The target is the transcription antitermination protein NusB from Ralstonia pickettii.

Target sequence: MTQDNSQAKAKAPAKSARRRARELALQGLYQWLLNRNDPGVVEAHLQDAQGFNKADRAHFDALLHGAIREETTLTEAFTPYLDRPVAELSPVERAALLVGAYELVHCVDIPYKVVINEAVELTKTFGGVEGYKYVNGVLDKLATQVRAVEVAARR

Starting binder sequence: RRRRRRRSRRYLEYLLQLLRDFLRYFRRFLEEGGGGNSKRIRYFMEDFMKFLEHMRRDFLENQ

A model of the two together, with the target as the first chain:
Amino acid sequence: MTQDNSQAKAKAPAKSARRRARELALQGLYQWLLNRNDPGVVEAHLQDAQGFNKADRAHFDALLHGAIREETTLTEAFTPYLDRPVAELSPVERAALLVGAYELVHCVDIPYKVVINEAVELTKTFGGVEGYKYVNGVLDKLATQVRAVEVAARR
Amino acid sequence: RRRRRRRSRRYLEYLLQLLRDFLRYFRRFLEEGGGGNSKRIRYFMEDFMKFLEHMRRDFLENQ
């Protein structure tokens, strides 16, 4: 009488190529935050991941290499909205914030609400139970600064 | 099947390297004052364990 596997399949439509790109980028950033290896080495490990060929490659490249290249600037952008030092953020939180901040700053064609929702979903997928609310709050505040016109129109 | 076993061995070596990297990172976190907060310690470990399990599924149970 159980509908275990069939219900799971029926509930989950195919994950978008862009969401796959965000997930792979977070995995790469997590790894990079831990070891600071060359981004090319980090990417080489990810190319073996299941589903890498289904991801939006251009978006993955932009997120991974862009967030690494701009780590300092992006971190400075969200730091005013943290309630703790950056060093006390978990690597999942840091990686999710970097992805979200990058998209808010550079991917203006993605609505800010979508950016924030996707970063929250990344935090839920890869992190423990506490981080996603924190990521949501930080990116909400950052969006009022970086996407001020879009946020005001929302009102 | 033979490629799957080689990929699995390579992924296991990669996961072991990720564990070593995490332990090095975690040691620095403790040295920078994080060790005085047991809730933060547990939080970091839970995040790592969940991340590692996701990596295991993506690399060892794929297909």
């Amino acid at each position: 009488m159980t509908q275990d596997n069939s219900q799971a399949k029926a509930k989950a439509p195919a994950k978008s190529a862009r969401r796959r790109a965000r997930e792979l980028a977070l995995q790469g950033l997590y790894q990079w935050l831990l070891n600071r290896n060359d981004p090319g080495v980090v990417e080489a490990h990810l190319q073996d991941a299941q589903g890498f060929n289904k991801a939006d490659r251009a978006h993955f490249d932009a997120l991974l290499h862009g967030a690494i290249r701009e780590e300092t600037t992006l971190t400075e952008a969200f730091t005013p909205y943290l309630d703790r030092p950056v060093a006390e953020l978990s690597p999942v939180e840091r990686a999710a914030l970097l992805v979200g901040a990058y998209e808010l700053v550079h991917c203006v064609d993605i609505p800010y609400k979508v950016v924030i929702n996707e970063a929250v979903e990344l935090t839920k997928t890869f992190g423990g139970v506490e981080g996603y609310k924190y990521v949501n709050g930080v990116l909400d505040k950052l969006a009022t600064q970086v996407r001020a016109v879009e946020v005001a129109a929302r009102r | 099947r033979r490629r799957r076993r080689r990929r699995s061995r390579r992924y296991l070596e990669y996961l072991l390297q990720l564990l070593r990297d995490f332990l090095r990172y975690f040691r620095r976190f403790l040295e920078e004052g994080g060790g005085g907060n047991s809730k933060r310690i547990r939080y970091f470990m839970e995040d790592f364990m969940k991340f590692l399990e996701h990596m295991r599924r993506d690399f060892l149970e794929n297909q």

All structures here, and all verdicts on whether a mutation strengthens, weakens or preserves binding, come from computation rather than measurement.

## Mutant 1

Problem: The starting binder is the first reference. What happens when its second helix receives Y43S, F44N, F48Y and K50E?

Solution: Predicted binding is reduced. Binder Y43 hydrogen-bonds to target E93, which serine hardly reaches. F44 covers target E88 through P91, while asparagine keeps only S90, and position 48 loosens against target Y30. E50 loses the lysine's hydrogen bonds to the backbone of target K124 and G127. These losses come together, so none can be blamed alone.

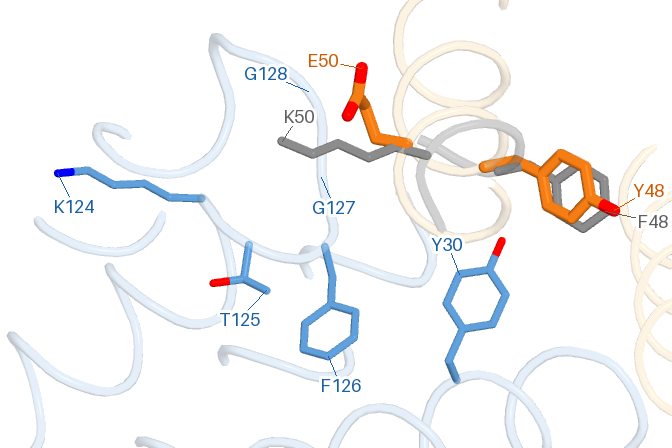
K50E and F48Y near target Y30, K124 and G127, with old side chains gray, new ones orange and target residues blue. Each close-up shows one of several predicted models, with close polar atoms joined by dashes; the text counts only contacts that most of the models share.

## Mutant 2

Problem: How does the binder fare with R10Q, F48Q, K50W and F51L?

Solution: It comes out behind in the prediction and cannot be placed reliably on the target. In the reference, R10 forms a salt bridge with target D48, F48 rests on target Y30, and F51 lies against target Q27, Y30 and F126. Removing that charge and those rings, while adding bulk at 50, may cost too much.

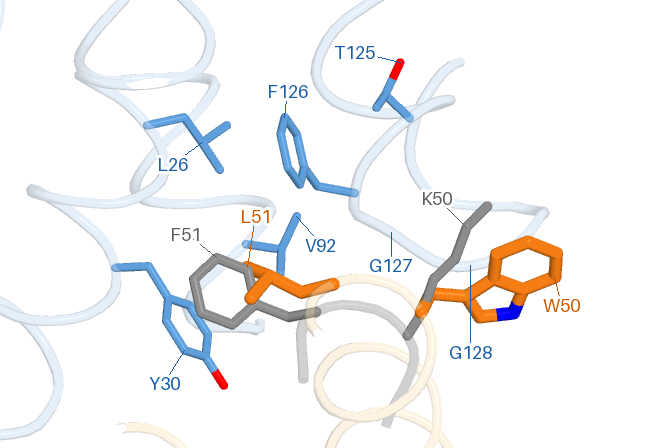
K50W and F51L beside target Y30, F126 and G127.

## Mutant 3

Problem: What do F29Y, F44I, D47L and K50A do together?

Solution: Predicted binding is much weaker, with no dependable pose. Binder F29 only grazes the target, but the other positions are well engaged. D47 hydrogen-bonds to target S90 and the backbone of G128, which leucine's side chain cannot do. That is a plausible cause, though this mutant does not isolate it.

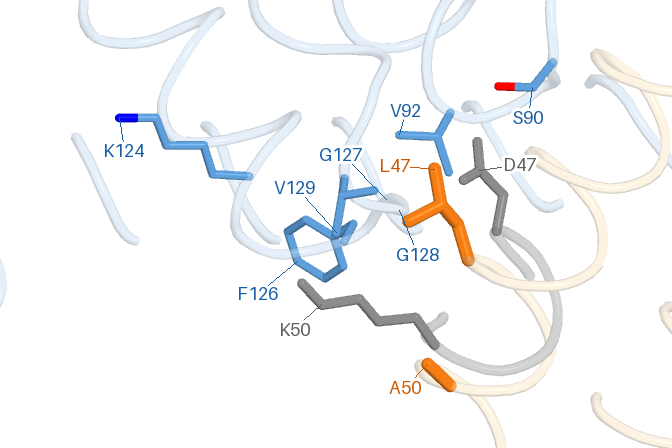
D47L and K50A near target S90, V92 and G128, with the mutant overlaid on the reference pose.

## Mutant 4

Problem: Does Y14I, in the binder's first helix, change the prediction?

Solution: Predicted binding is essentially unchanged. Tyrosine hydrogen-bonds to target Q31 and leans on H45, whereas isoleucine keeps only the H45 contact. Binder M55 and N62 also lose contacts. The tyrosine's hydrogen bond appears dispensable, and the reference stays.

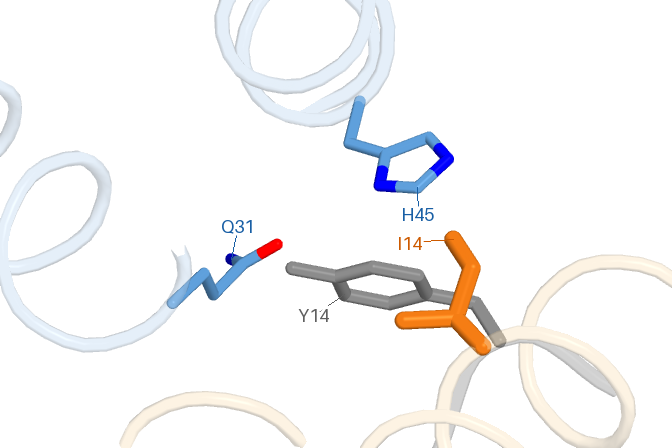
Y14I next to target Q31 and H45.

## Mutant 5

Problem: What follows from combining Y14K, D21N, F51L and F59I?

Solution: The mutant is a poorer predicted binder, and its placement is uncertain. In the reference, D21 hydrogen-bonds to target N35, and F59 touches target D48 and A49. F51L has now appeared in two losing combinations, suggesting that leucine cannot replace a ring against target Y30 and F126, although other mutations accompany it each time.

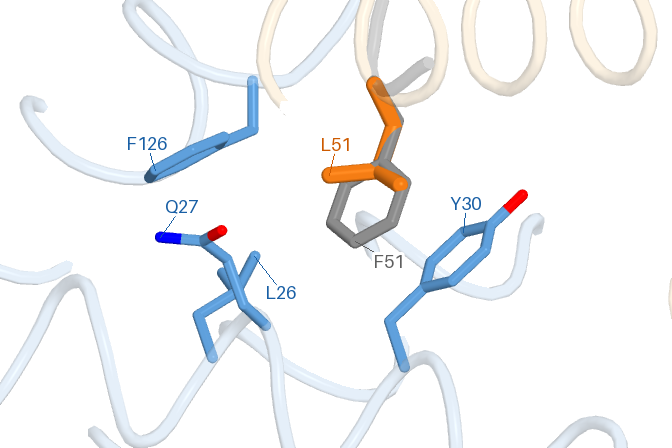
F51L among target L26, Q27, Y30 and F126.

## Mutant 6

Problem: How does a binder carrying Y14I, K50A, M55L and N62S compare with the reference?

Solution: It comes out ahead in the prediction and becomes the reference, with all four mutations carried forward. A50 still touches target G127 but gives up the lysine's backbone hydrogen bonds. I14 has no lasting contact, and L55 and S62 merely brush target Q27 and Q50, respectively. Binder D58 gains contact with target Q50. These mostly thinner contacts do not explain the gain.

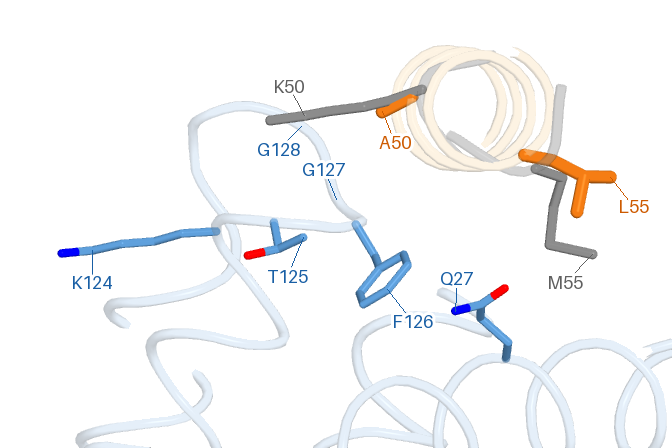
K50A and M55L near target Q27, F126 and G127.

## Mutant 7

Problem: What is the effect of I14L with D58K?

Solution: The prediction is about level, so neither is kept. L14 just reaches target Q31, while K58 sits more loosely against target Q50 than the aspartate does. Tolerance of a charge reversal suggests that binder position 58 is peripheral.

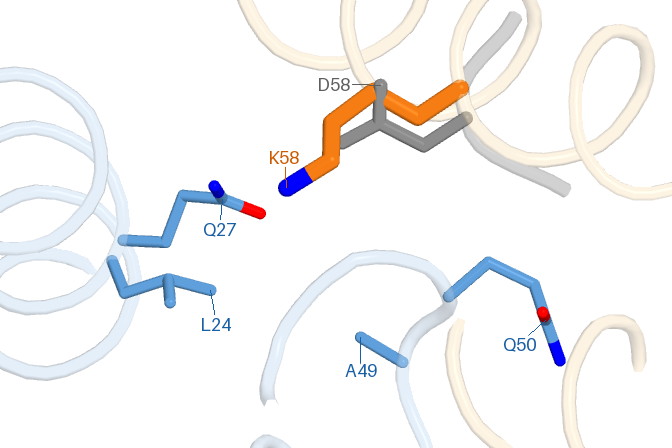
D58K beside target Q27 and Q50.

## Mutant 8

Problem: Where do F22I, F48Y, L55Y and E61Q leave the binder?

Solution: It is expected to be a much weaker binder, and no reliable complex emerges. F22 rests on target L34 in the reference, while the other three positions touch the target only lightly. Losing that ring, or crowding the space near target Y30 and Q27 with tyrosines, could be responsible.

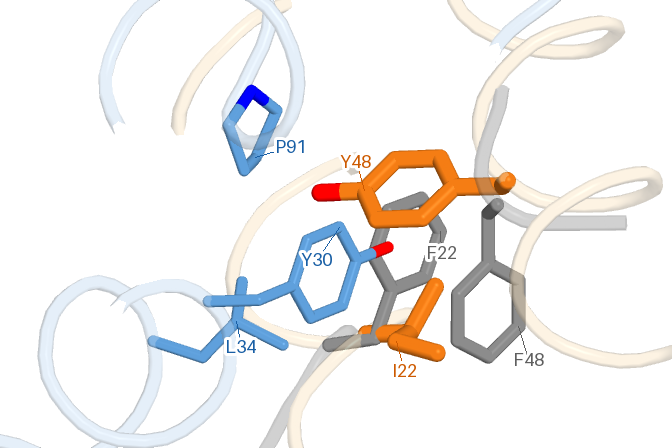
F48Y and F22I near target Y30, L34 and P91.

## Mutant 9

Problem: Two binder phenylalanines change in F22H and F44M. What results?

Solution: Predicted binding is sharply reduced, and the pose is uncertain. F22 meets target L34, and F44 covers target E88 through P91. Histidine is more polar and probably a poorer partner for leucine, but its effect cannot be separated from that of the flexible methionine.

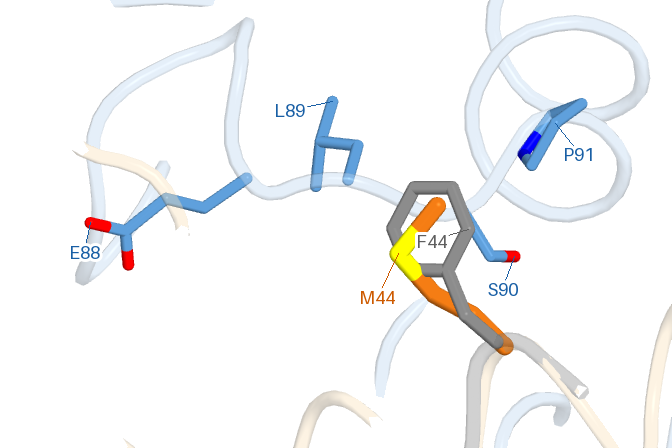
F44M beside target E88, L89, S90 and P91.

## Mutant 10

Problem: How do R10E, D21R, R40F and A50M affect the binder?

Solution: It falls far behind in the prediction, without a trustworthy pose. R10E puts a negative charge where the reference meets target D48, and D21R replaces the hydrogen-bonding partner of target N35. R40F removes a salt bridge to target E93 and a hydrogen bond to the E88 backbone. Poorer charge matching may contribute, as may added bulk by target G127.

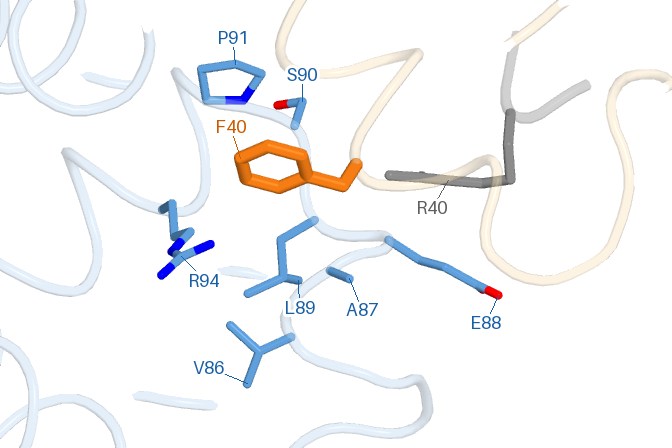
R40F near target E88, S90 and P91, with the mutant superimposed on the reference pose.

## Mutant 11

Problem: What does D47F do on its own?

Solution: The mutant is a far poorer predicted binder and has no reliable placement. Binder D47 nestles against target S90, V92 and G127, hydrogen-bonding to S90 and the G128 backbone. A phenyl ring cannot make those bonds and is probably too large for the site. Here a single mutation accounts for the loss.

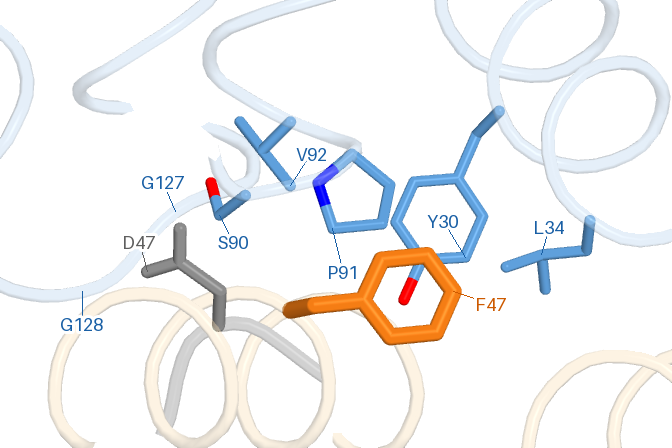
D47F among target S90, V92, G127 and G128, with the mutant laid over the reference pose.

## Mutant 12

Problem: What happens with F44I and H54A in the binder's second helix?

Solution: Predicted binding is improved, and both mutations enter the reference. I44 keeps target S90 from the phenylalanine's wider patch, and A54 keeps target F126 while losing T125. Elsewhere, binder R28 gains a hydrogen bond to the backbone of target L34, and L55 and S62 make firmer contact, though R40 loses its salt bridge to target E93.

Smaller side chains may let the helices settle differently, but neither mutation can be credited alone. F44I and K50A are now both present, which sharpens the suspicion on D47L in mutant 3.

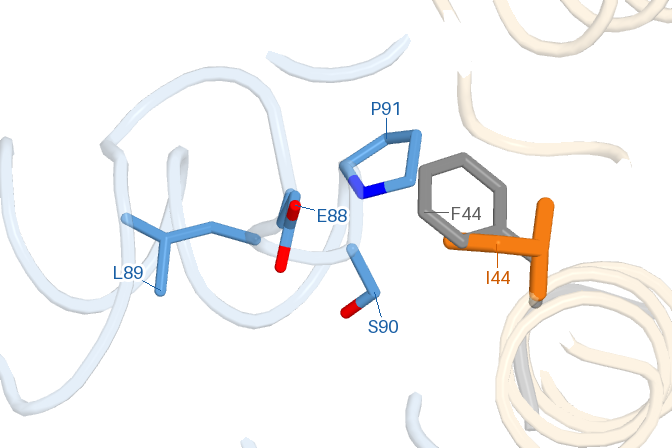
F44I against target E88, L89, S90 and P91.

## Mutant 13

Problem: How does the combination Y43E, D47K, A50G and F51S fare?

Solution: Predicted binding is far weaker, and the binder finds no convincing position. Y43E brings a negative charge toward target E93, D47K replaces the aspartate bonded to target S90, and F51S strips the ring from target Y30, V92 and F126. Glycine may also destabilize the helix. Any of these could contribute.

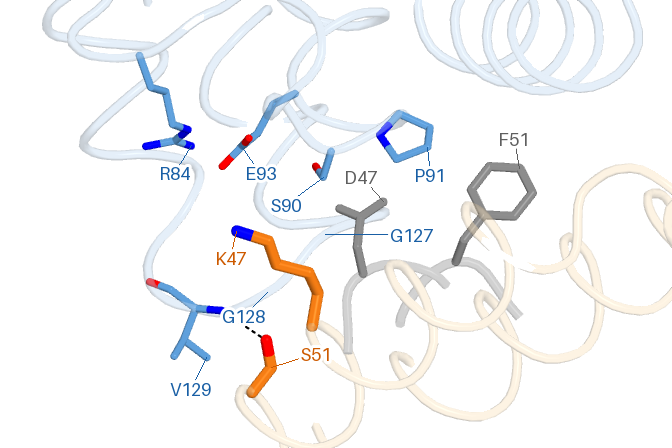
D47K and F51S near target S90, E93 and G127.

## Mutant 14

Problem: Does Q17I in the first helix make a difference?

Solution: Predicted binding stays about the same, and the mutation is not kept. Glutamine has no persistent target contact, and isoleucine only skims target H45, while binder L18 loses touch with target Y30. Position 17 seems too marginal for added hydrophobicity to help.

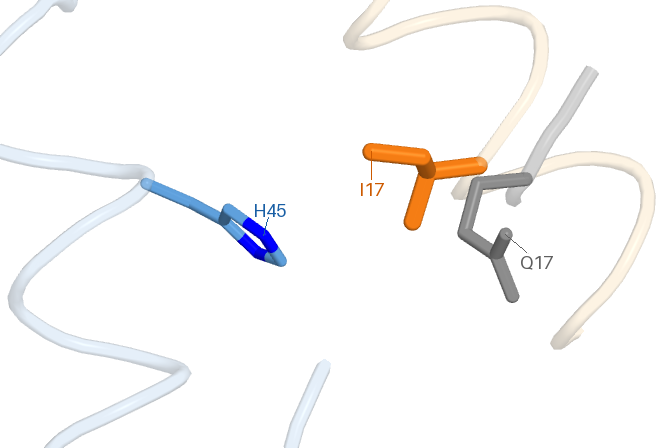
Q17I beside target H45.

## Mutant 15

Problem: What is the outcome of D47G alone?

Solution: The mutant is expected to be a weaker binder. In this reference, D47 hydrogen-bonds to target S90 and the V92 backbone, whereas glycine retains only a faint contact with target F126. Since glycine adds no bulk, crowding cannot explain every loss here. The aspartate's hydrogen bonds probably matter, though glycine may also loosen the helix.

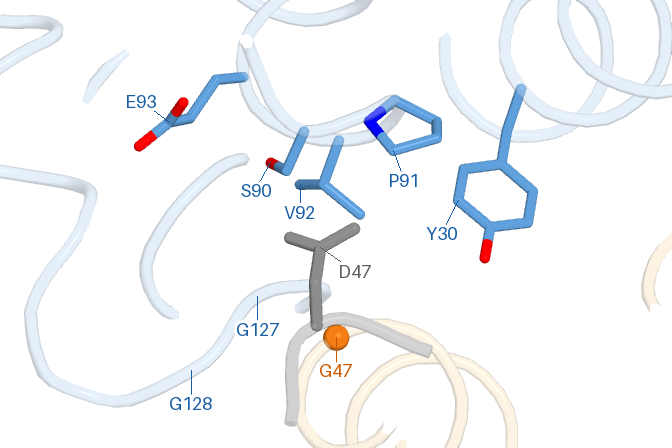
D47G near target S90, V92 and G128.

## Mutant 16

Problem: How does the binder respond to R10K?

Solution: Predicted binding is effectively unchanged, and arginine stays. Lysine preserves both the contact and the salt bridge with target D48, so either positively charged side chain appears to serve.

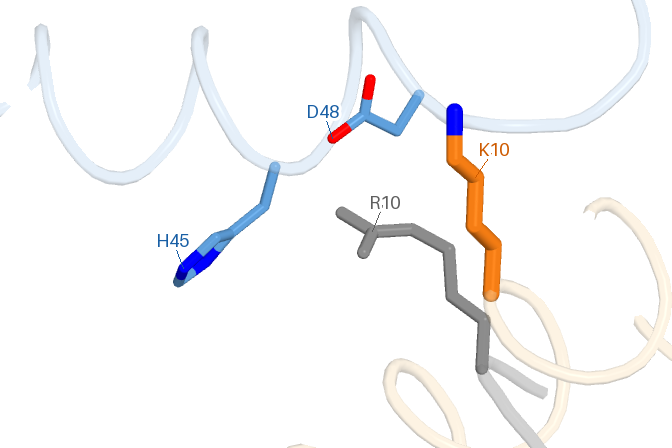
R10K near target H45 and D48.

## Mutant 17

Problem: What comes of F29A, R40W, D47P and R57L?

Solution: The mutant comes out far behind in the prediction, with its pose unresolved. Binder F29 has no stable target contact, but R40 forms a salt bridge with target E88, D47 bonds to target S90, and R57 bonds to the backbone of target T125. The new side chains cannot reproduce this polar network, and proline probably distorts the second helix.

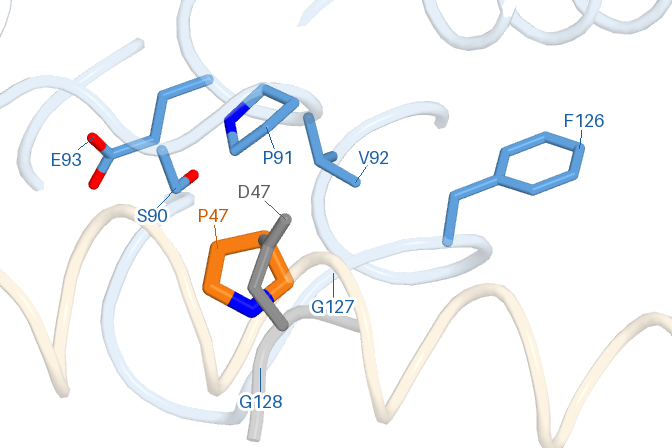
D47P near target S90, V92 and G127, with the mutant aligned onto the reference pose.

## Mutant 18

Problem: What does Y43V do by itself?

Solution: The mutant is a better predicted binder and becomes the reference. Tyrosine lies against target S90 and E93 and hydrogen-bonds to E93, while valine scarcely reaches either. Binder R40 now forms a salt bridge with target E93 and touches R84, although binder D47 also ends up near the like-charged E93. The smaller side chain may free E93 for the arginine. Serine and glutamate at 43 appear only in losing combinations, so whether shrinking alone suffices is unknown.

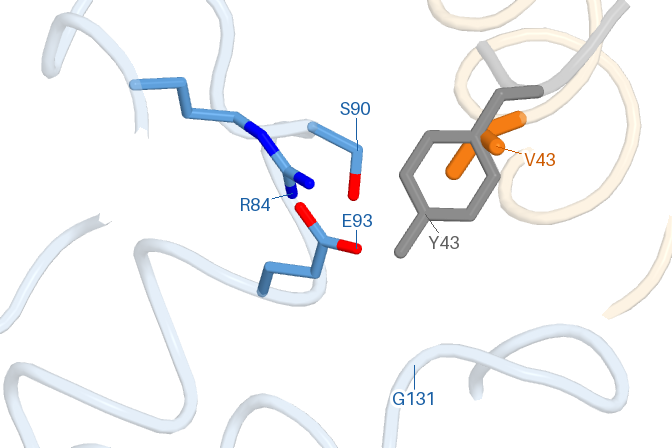
Y43V near target R84, S90 and E93.

## What the target wants

Mutant 18 is the best design overall and is predicted to bind far better than the start. It carries Y14I, Y43V, F44I, K50A, H54A, M55L and N62S.

Final binder sequence: RRRRRRRSRRYLEILLQLLRDFLRYFRRFLEEGGGGNSKRIRVIMEDFMAFLEALRRDFLESQ

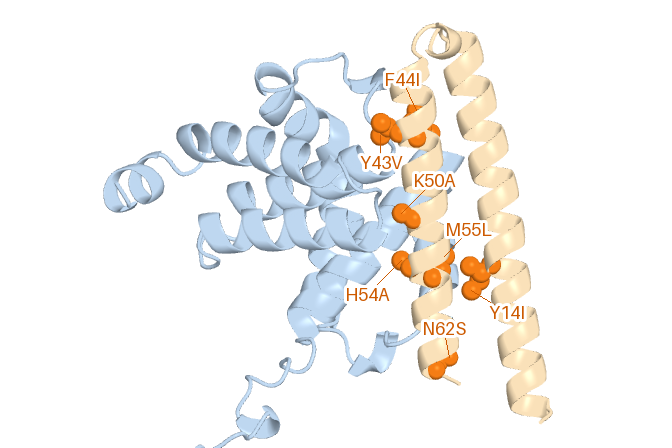
The final complex, with the target pale blue, the binder pale orange and side chains that differ from the start as orange spheres.

The predictions most clearly favor aspartate at binder position 47, hydrogen-bonding to target S90 and the nearby backbone. They also favor keeping the aromatic binder residues F51, against target Y30 and F126, and F22, against target L34, though these are changed only in combinations. Binder Y25 adds contact with target L34 and P91, and D21 bonds to target N35.

Positive charges appear to suit binder position 10, facing target D48, and position 40, near target E88 and E93. Around these anchors, the predictions favor compact nonpolar side chains: valine at 43 and, within combinations, isoleucine at 44 and alanine at 50 and 54. Binder positions 14, 17 and 58 seem tolerant.

The predictions argue against replacing D47 with either a bulky residue or glycine and, less directly, against removing the anchoring rings or the charges that face the target's acidic residues. More contacts do not necessarily mean stronger predicted binding, since every gain here comes with smaller side chains.